# Substitutions in a minibinder for a β-hydroxyacid dehydrogenase

How does a small protein grip a surface where nonpolar side chains lie among charged groups and exposed backbone? Covering the nonpolar parts releases water, but covering polar atoms costs energy unless they find new partners. That is the problem at this site on the 3-hydroxyisobutyrate dehydrogenase-like β-hydroxyacid dehydrogenase of Actinomadura luteofluorescens. All structures and outcomes here are computed predictions, untested by experiment.

Target: MIQQLSPAPVTVLGMGPMGRAIASAFLAAGHPTTVWNRTADKANELLARGAVWAGSPLAALDAGELVIVCVIDANAVDAIFDRALAESGRSRLPGTRLVNLTSEGPGRTRELAARADELGVLYLDGSIMTPAAAIGTEATRILYSGPVVLFDRHRHTPAALGGAAVHLGDDPGRAASFHIVHALEEAGVSPAVTQAAKNTVDAAVSAGHEGDSAARLAEFLGRGHTNRDPQAAG

Starting 73-residue binder: SKEKRKEVAEATDKLFPYLRNPGKFDKKAFDDEMDKQLKGFSPDDILDVLFLLLKKLKEYYKKRGMPFFPLSN

Backbone model:
Amino acid sequence: MIQQLSPAPVTVLGMGPMGRAIASAFLAAGHPTTVWNRTADKANELLARGAVWAGSPLAALDAGELVIVCVIDANAVDAIFDRALAESGRSRLPGTRLVNLTSEGPGRTRELAARADELGVLYLDGSIMTPAAAIGTEATRILYSGPVVLFDRHRHTPAALGGAAVHLGDDPGRAASFHIVHALEEAGVSPAVTQAAKNTVDAAVSAGHEGDSAARLAEFLGRGHTNRDPQAAG
Amino acid sequence: SKEKRKEVAEATDKLFPYLRNPGKFDKKAFDDEMDKQLKGFSPDDILDVLFLLLKKLKEYYKKRGMPFFPLSN
């Protein structure tokens, strides 16, 4: 098996437990890794391991060939954009390639993606389906949606995140939609709520037609644990 | 959109009390409140409410030392 050791520089913004796990995986795989967080003390262990601190959000967005964002919510992502624009004195951030791994709902995600487009930022959305402890191992599962060209590039670089990744099409909110359905099923909160979420996602998949996303999702989740019956898993 | 985000947050706040005490879950009351609060919401807005409910539940259980739900952060 050929290991793709692409030491392309990466940036990770957000040093919560998941963001630190992501940055740690990139460092362990030998990527030049720049990190940033609103408060610097959470990055100290990573800096001791050779990560480079970005002095500001703008510097962070400019540092990596690929920029990973994993912060508390979409408002924190907006704040990063706001601060970078203020620092630059410009109205756009062209050339930024951003993968947002922040947990968020699909409606808010689509709003973020639309803003990124206005700013000239290439935006790929990702939903991490596994705990932070799995990052860097074969147990990692990440669903992506958005520009396929950014996903293809991401596929080679984030081998460090491990496990399997699935691209669910160009609609930037689709991964978040599937993530919510899966999370509701796993939590067992309410059958009515879960069914409403499934109906909503199924309607979006049917309207899209391309790439039979429901079947691919069932296959992806089945790799972790398949019941040998891929009935509409979506 | 700022108005819709406020509506999503308000619906979430109205629905969350029904979920934070699993042993006291009243399915009919919750379903009735969902129908009331989510009336007229788009599918995306409904899913945003559900996301926020899970996020609040995760934080609630984390503070009480209870099992962790599968949302990242």

Substitutions are always in the binder, and each mutant is built from the best design so far.

## D31→E and L47→E

D31 in helix 2 grazes target S190, while L47 in helix 3 rests against target P106, S177 and A197. This pair greatly weakens predicted affinity. No reliable pose emerges, plausibly because burying a carboxylate in leucine's place is costly.

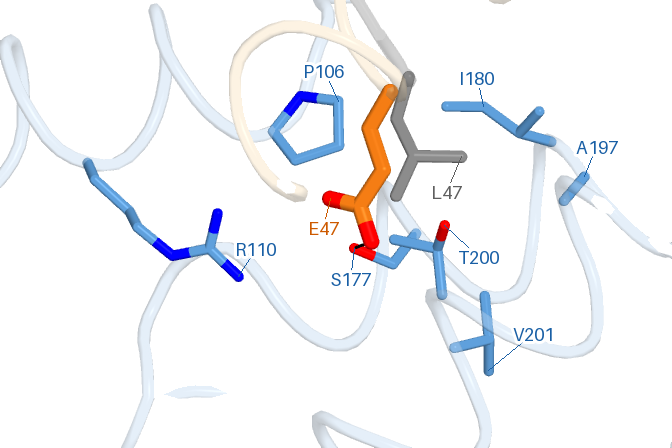
L47→E near target P106, S177 and A197, with the old side chain gray, the new one orange and target residues blue. Throughout, dashed lines are the polar contacts of just the one model drawn; the text counts only contacts that most of the models share.

## F25→W, L47→A and F51→M

Loop residue F25 has no steady partner, L47 meets target P106, and F51 in helix 3 covers target S103, E104, G105 and I180. Adding these substitutions should make binding weaker. The pose is uncertain, but trimming two helix 3 side chains may leave gaps.

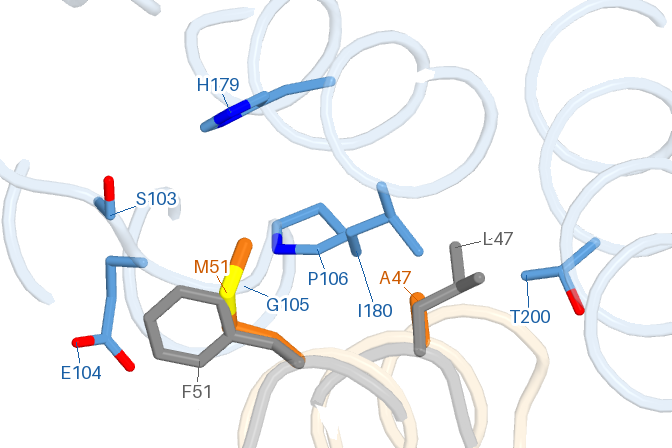
F51→M and L47→A near target S103, E104, P106 and I180.

## D44→G and F51→L

D44 in helix 3 touches target G107 and forms a salt bridge with target R110; F51 covers the neighbouring target loop. Set against the best design so far, this mutant's predicted binding is far inferior. It has no dependable pose. Glycine cannot form the bridge, and leucine may cover the loop less well than a flat ring.

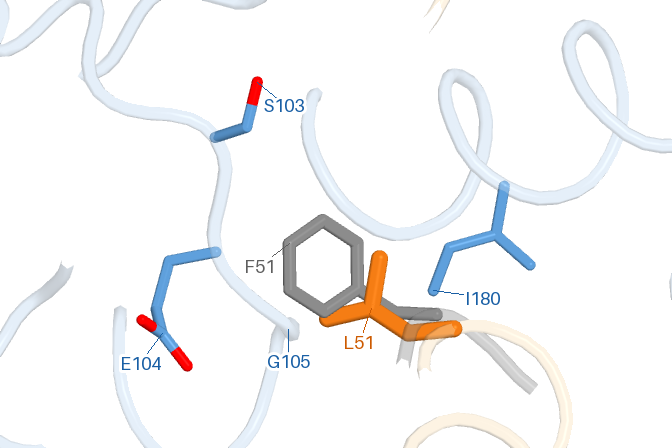
F51→L near target S103, E104, G105 and I180.

## D44→W and L50→K

D44 pairs with target R110, and L50 in helix 3 touches target L184 and V193. These changes sharply weaken computed affinity. The binder cannot be placed reliably; losing an ion pair while pushing a charge toward nonpolar residues is a likely cause.

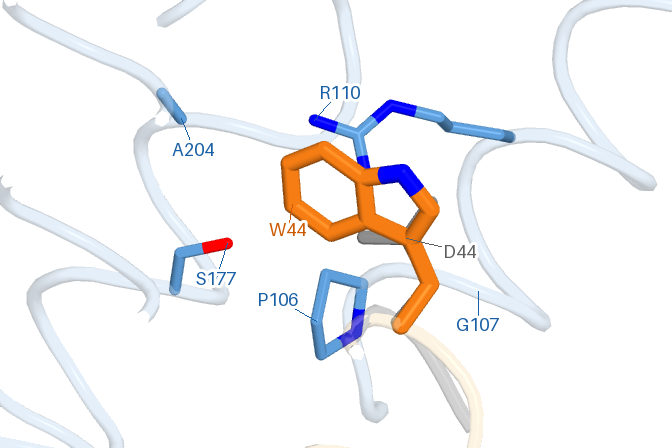
D44→W, laid onto the earlier design's pose, near target P106, G107 and R110.

## F30→L, D44→G and L54→E

F30 in helix 2 lacks a steady contact, D44 pairs with target R110, and L54 in helix 3 meets target A183 and L184. Together, the substitutions should make binding much weaker. New contacts are unresolved, though glutamate probably suits that nonpolar patch poorly and glycine may loosen the helix.

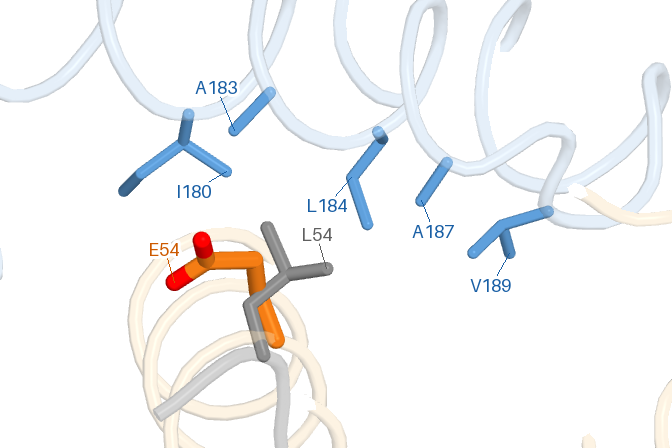
L54→E near target I180, A183 and L184.

## F25→I, L47→I and F51→Q

F25 has no regular partner, while L47 and F51 reach target P106 and I180, respectively. The mutant's modelled binding is far inferior, with no settled pose. Glutamine gives up aromatic surface, and β-branched isoleucine may fit position 47 poorly.

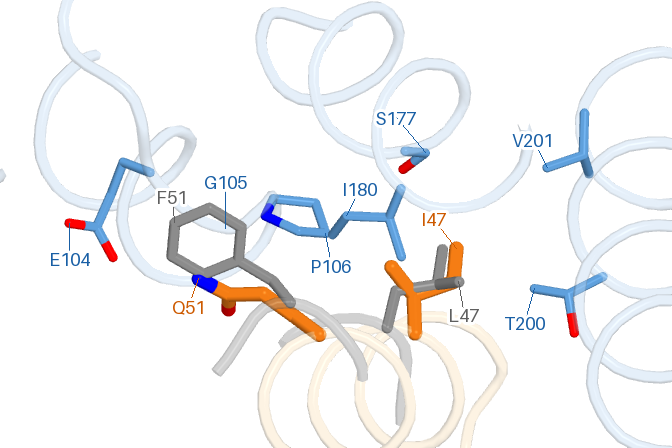
L47→I and F51→Q near target E104, P106 and I180.

## R5→M and L47→M

R5 in helix 1 brushes target R108 and E111; L47 sits against target P106, S177 and A197. The pair lowers predicted affinity. Without a trustworthy pose the cause is unclear, although flexible methionine may cost more to immobilize than leucine.

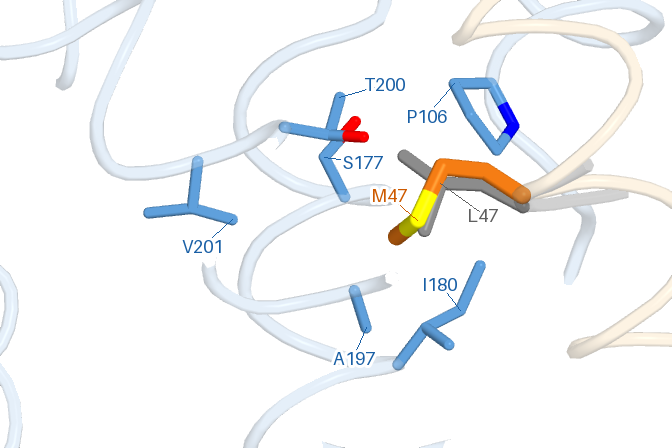
L47→M near target P106, S177 and A197.

## D44→E and L47→M

D44 bridges to target R110, beside L47 on target P106. These conservative substitutions should make binding weaker. The pose is again uncertain. Charge and nonpolar character are preserved, which suggests that length and shape also matter.

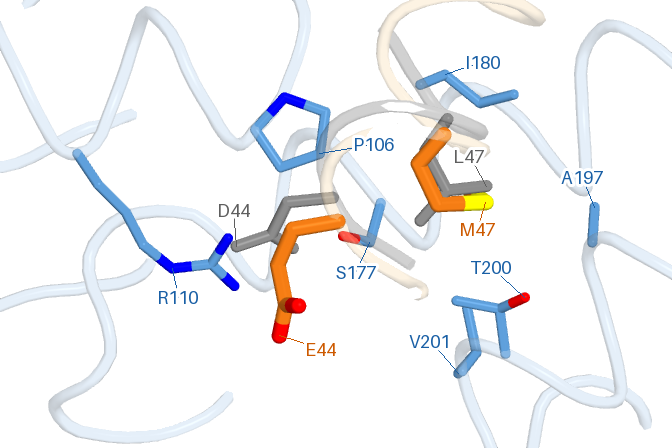
L47→M and D44→E near target P106, R110 and S177.

## D48→Y, L71→Y and S72→N

D48 in helix 3 hydrogen-bonds to the backbone of target G107 and R108, while tail residues L71 and S72 lack steady contacts. Against the best design so far, still the starting one, predicted binding is far inferior. No convincing pose appears. Aspartate suits the exposed amides at the start of a target helix, where tyrosine is probably too bulky.

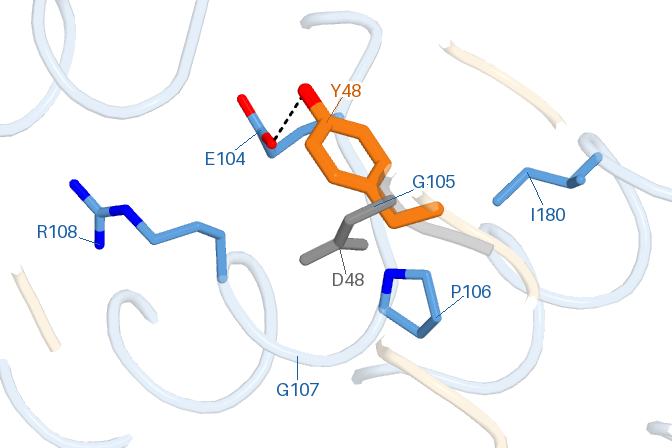
D48→Y near target G105, G107 and R108.

## M34→F and F69→P

M34 in helix 2 touches target V193, and tail residue F69 touches target A187. The pair improves predicted affinity, and both substitutions are carried forward.

The pose shifts: F34 meets target A196, while P69 keeps the contact with target A187. Binder D44, L47 and D48 gain packing against target R110, V201 and P106, respectively. The phenyl ring may cover the small alanine well, and proline may stiffen the tail, but their contributions cannot be separated.

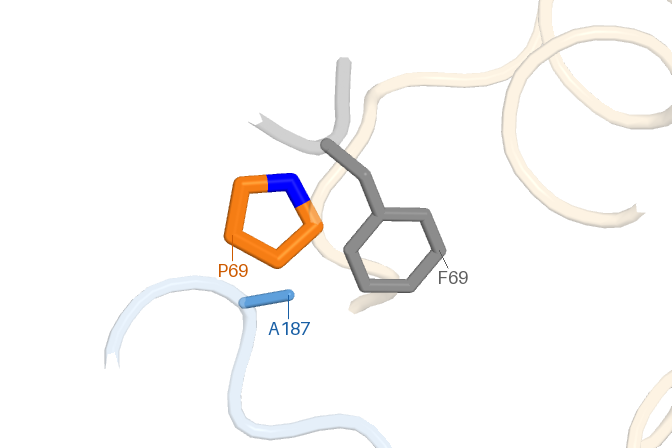
F69→P near target A187, with the old binder laid onto the new pose.

## L50→F, Y61→R and S72→N

L50 now touches target L184 and A197; Y61 in helix 3 and S72 have no steady partners. Adding these substitutions should make binding much tighter, and all three are kept.

F50 retains leucine's partners and adds target A196. R61 lies against target A187 and hydrogen-bonds to its backbone, while N72 touches target M18 and hydrogen-bonds to target S103. Elsewhere, binder F25 gains target V193, though binder L47 leaves target S177 and A197. Broader nonpolar coverage and new hydrogen bonds plausibly share the credit. S72→N also appeared in the weaker D48→Y mutant, so it guarantees no gain.

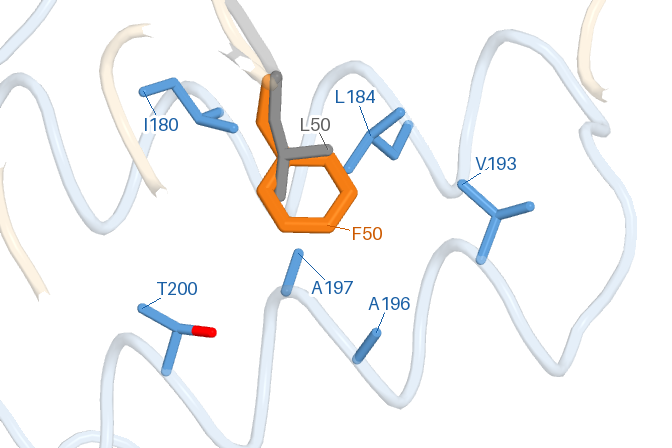
L50→F near target L184, A196 and A197.

## L57→M and P70→L

L57 in helix 3 skims target A187 and V189. Tail residue P70 lies against target M129, T130 and P131, its backbone hydrogen-bonded to target H179. Compared with the new best design so far, predicted binding is inferior. M57 reaches target V189, but L70 moves to target A183 and E186, suggesting that proline helps seat the tail.

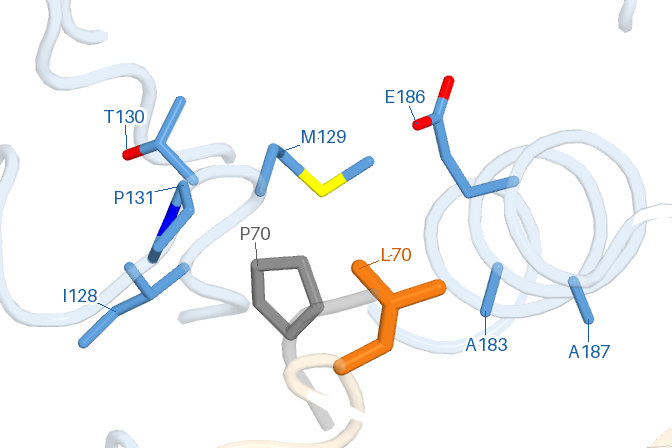
P70→L near target M129, P131, A183 and E186.

## F30→Y, L57→I and N72→K

F30 now touches target V193 and A196, L57 skims target V189, and N72 hydrogen-bonds to target S103. The combination greatly weakens computed affinity. Y30 loses target A196, I57 remains marginal, and K72 turns to target P131 and forms a salt bridge with target E186. That bridge apparently cannot repay the lost packing and hydrogen bond.

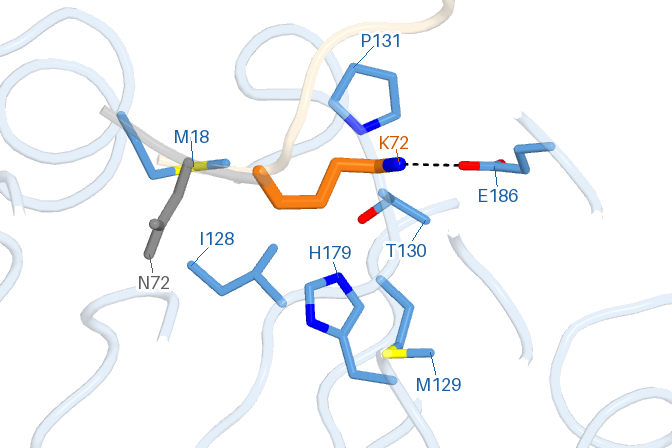
N72→K near target M18, P131 and E186.

## F25→Q and L54→I

F25 now covers target S190, A192 and V193; L54 meets target I180, A183 and L184. These substitutions should make binding weaker. I54 keeps the same partners, but Q25 retains only target S190, and binder P70 loses target M129 and T130. Reduced nonpolar coverage is a plausible cause.

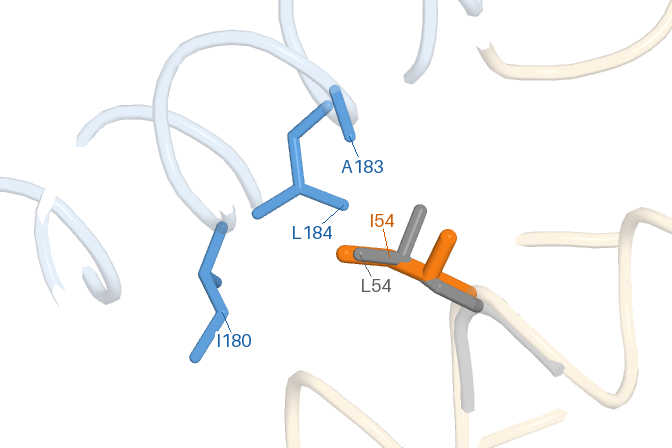
L54→I near target I180, A183 and L184.

## L19→I, F25→R and N72→W

L19 in helix 1 touches target V189 and V193, F25 also covers target V193, and N72 meets target M18 and S103. The mutant's modelled binding is inferior. I19 keeps only target V193, and R25 has no steady contact. W72 lies against target S103, H179 and A183, perhaps displacing binder P70, which loses its backbone hydrogen bond.

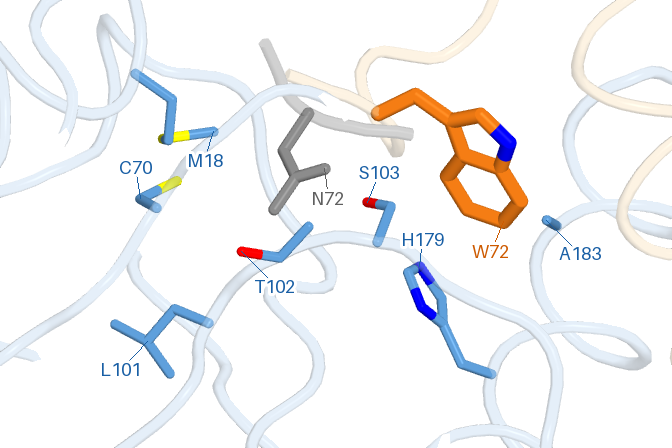
N72→W near target M18, S103, H179 and A183.

## F34→D and N73→D

F34 covers target A196, and terminal N73 touches target V71 and I72. The pair sharply lowers predicted affinity. Neither aspartate holds a steady contact, and binder F50 loses target L184. The carboxylates probably prefer water to these nonpolar surfaces.

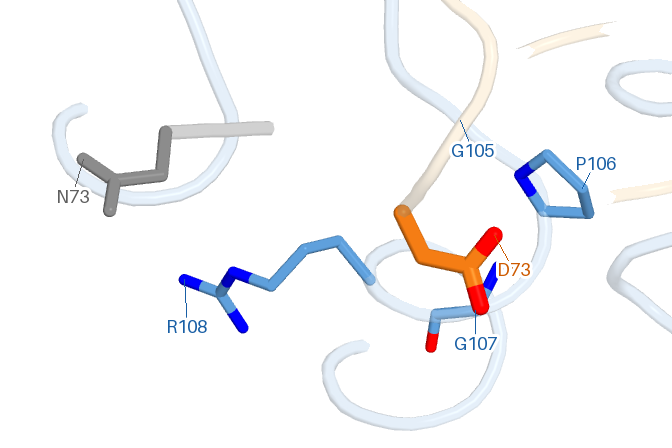
N73→D, with the old binder laid onto the new pose and target G105, P106, G107 and R108 drawn.

## L47→F, F51→M and N73→R

L47 touches target P106, T200 and V201, F51 covers target S103 to G105 and I180, and N73 meets target V71 and I72. Adding these substitutions should make binding much weaker. F47 adds target S177 and I180, and R73 adds target C70, but M51 loses target S103 and G105. Binder D48 also loses its hydrogen bond to target G107, so the repacked helix may sit less well against that backbone.

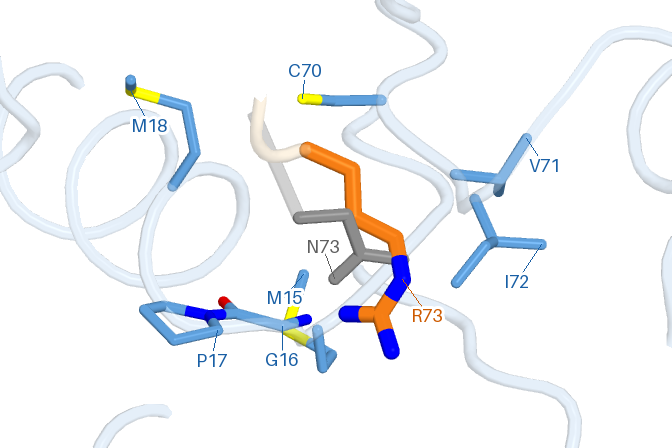
N73→R near target C70, V71 and I72.

## The resulting design

The best design overall carries M34→F, L50→F, Y61→R, F69→P and S72→N. It is predicted to bind far better than the start, with a confidently modelled interface.

Final binder: SKEKRKEVAEATDKLFPYLRNPGKFDKKAFDDEFDKQLKGFSPDDILDVFFLLLKKLKEYRKKRGMPFPPLNN

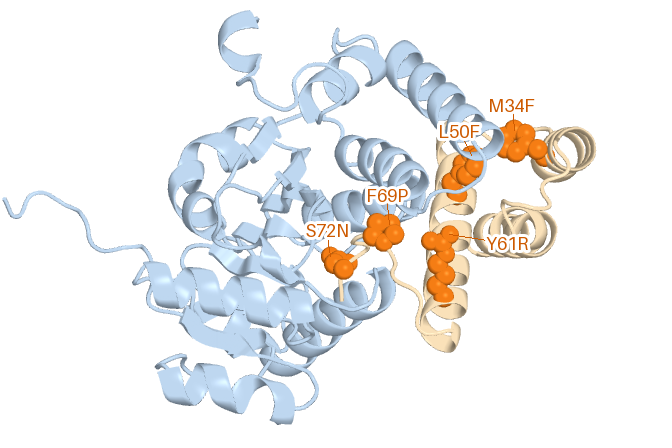
The final complex, with the target pale blue, the binder pale orange and side chains that differ from the start as orange spheres.

## What this target wants

Because substitutions came in groups, preferences at single positions are inferences. The predictions favor an interface carried by binder helix 3, with short carboxylates at D44 and D48 facing target R110 and the backbone of target G107 and R108. Beside them, they favor leucines at binder positions 47 and 54 and aromatic rings at 50 and 51, with binder L19, F25, F30 and F34 extending nonpolar coverage around target V193 and A196.

Toward the tail, the models favor binder prolines at 69 and 70, hydrogen-bonding R61 and N72, and a neutral side chain at 73. They argue against placing charges on the nonpolar patches, replacing the ring of binder F51, or gaining contacts at the expense of the hydrogen bonds made by binder D48, P70 and N72.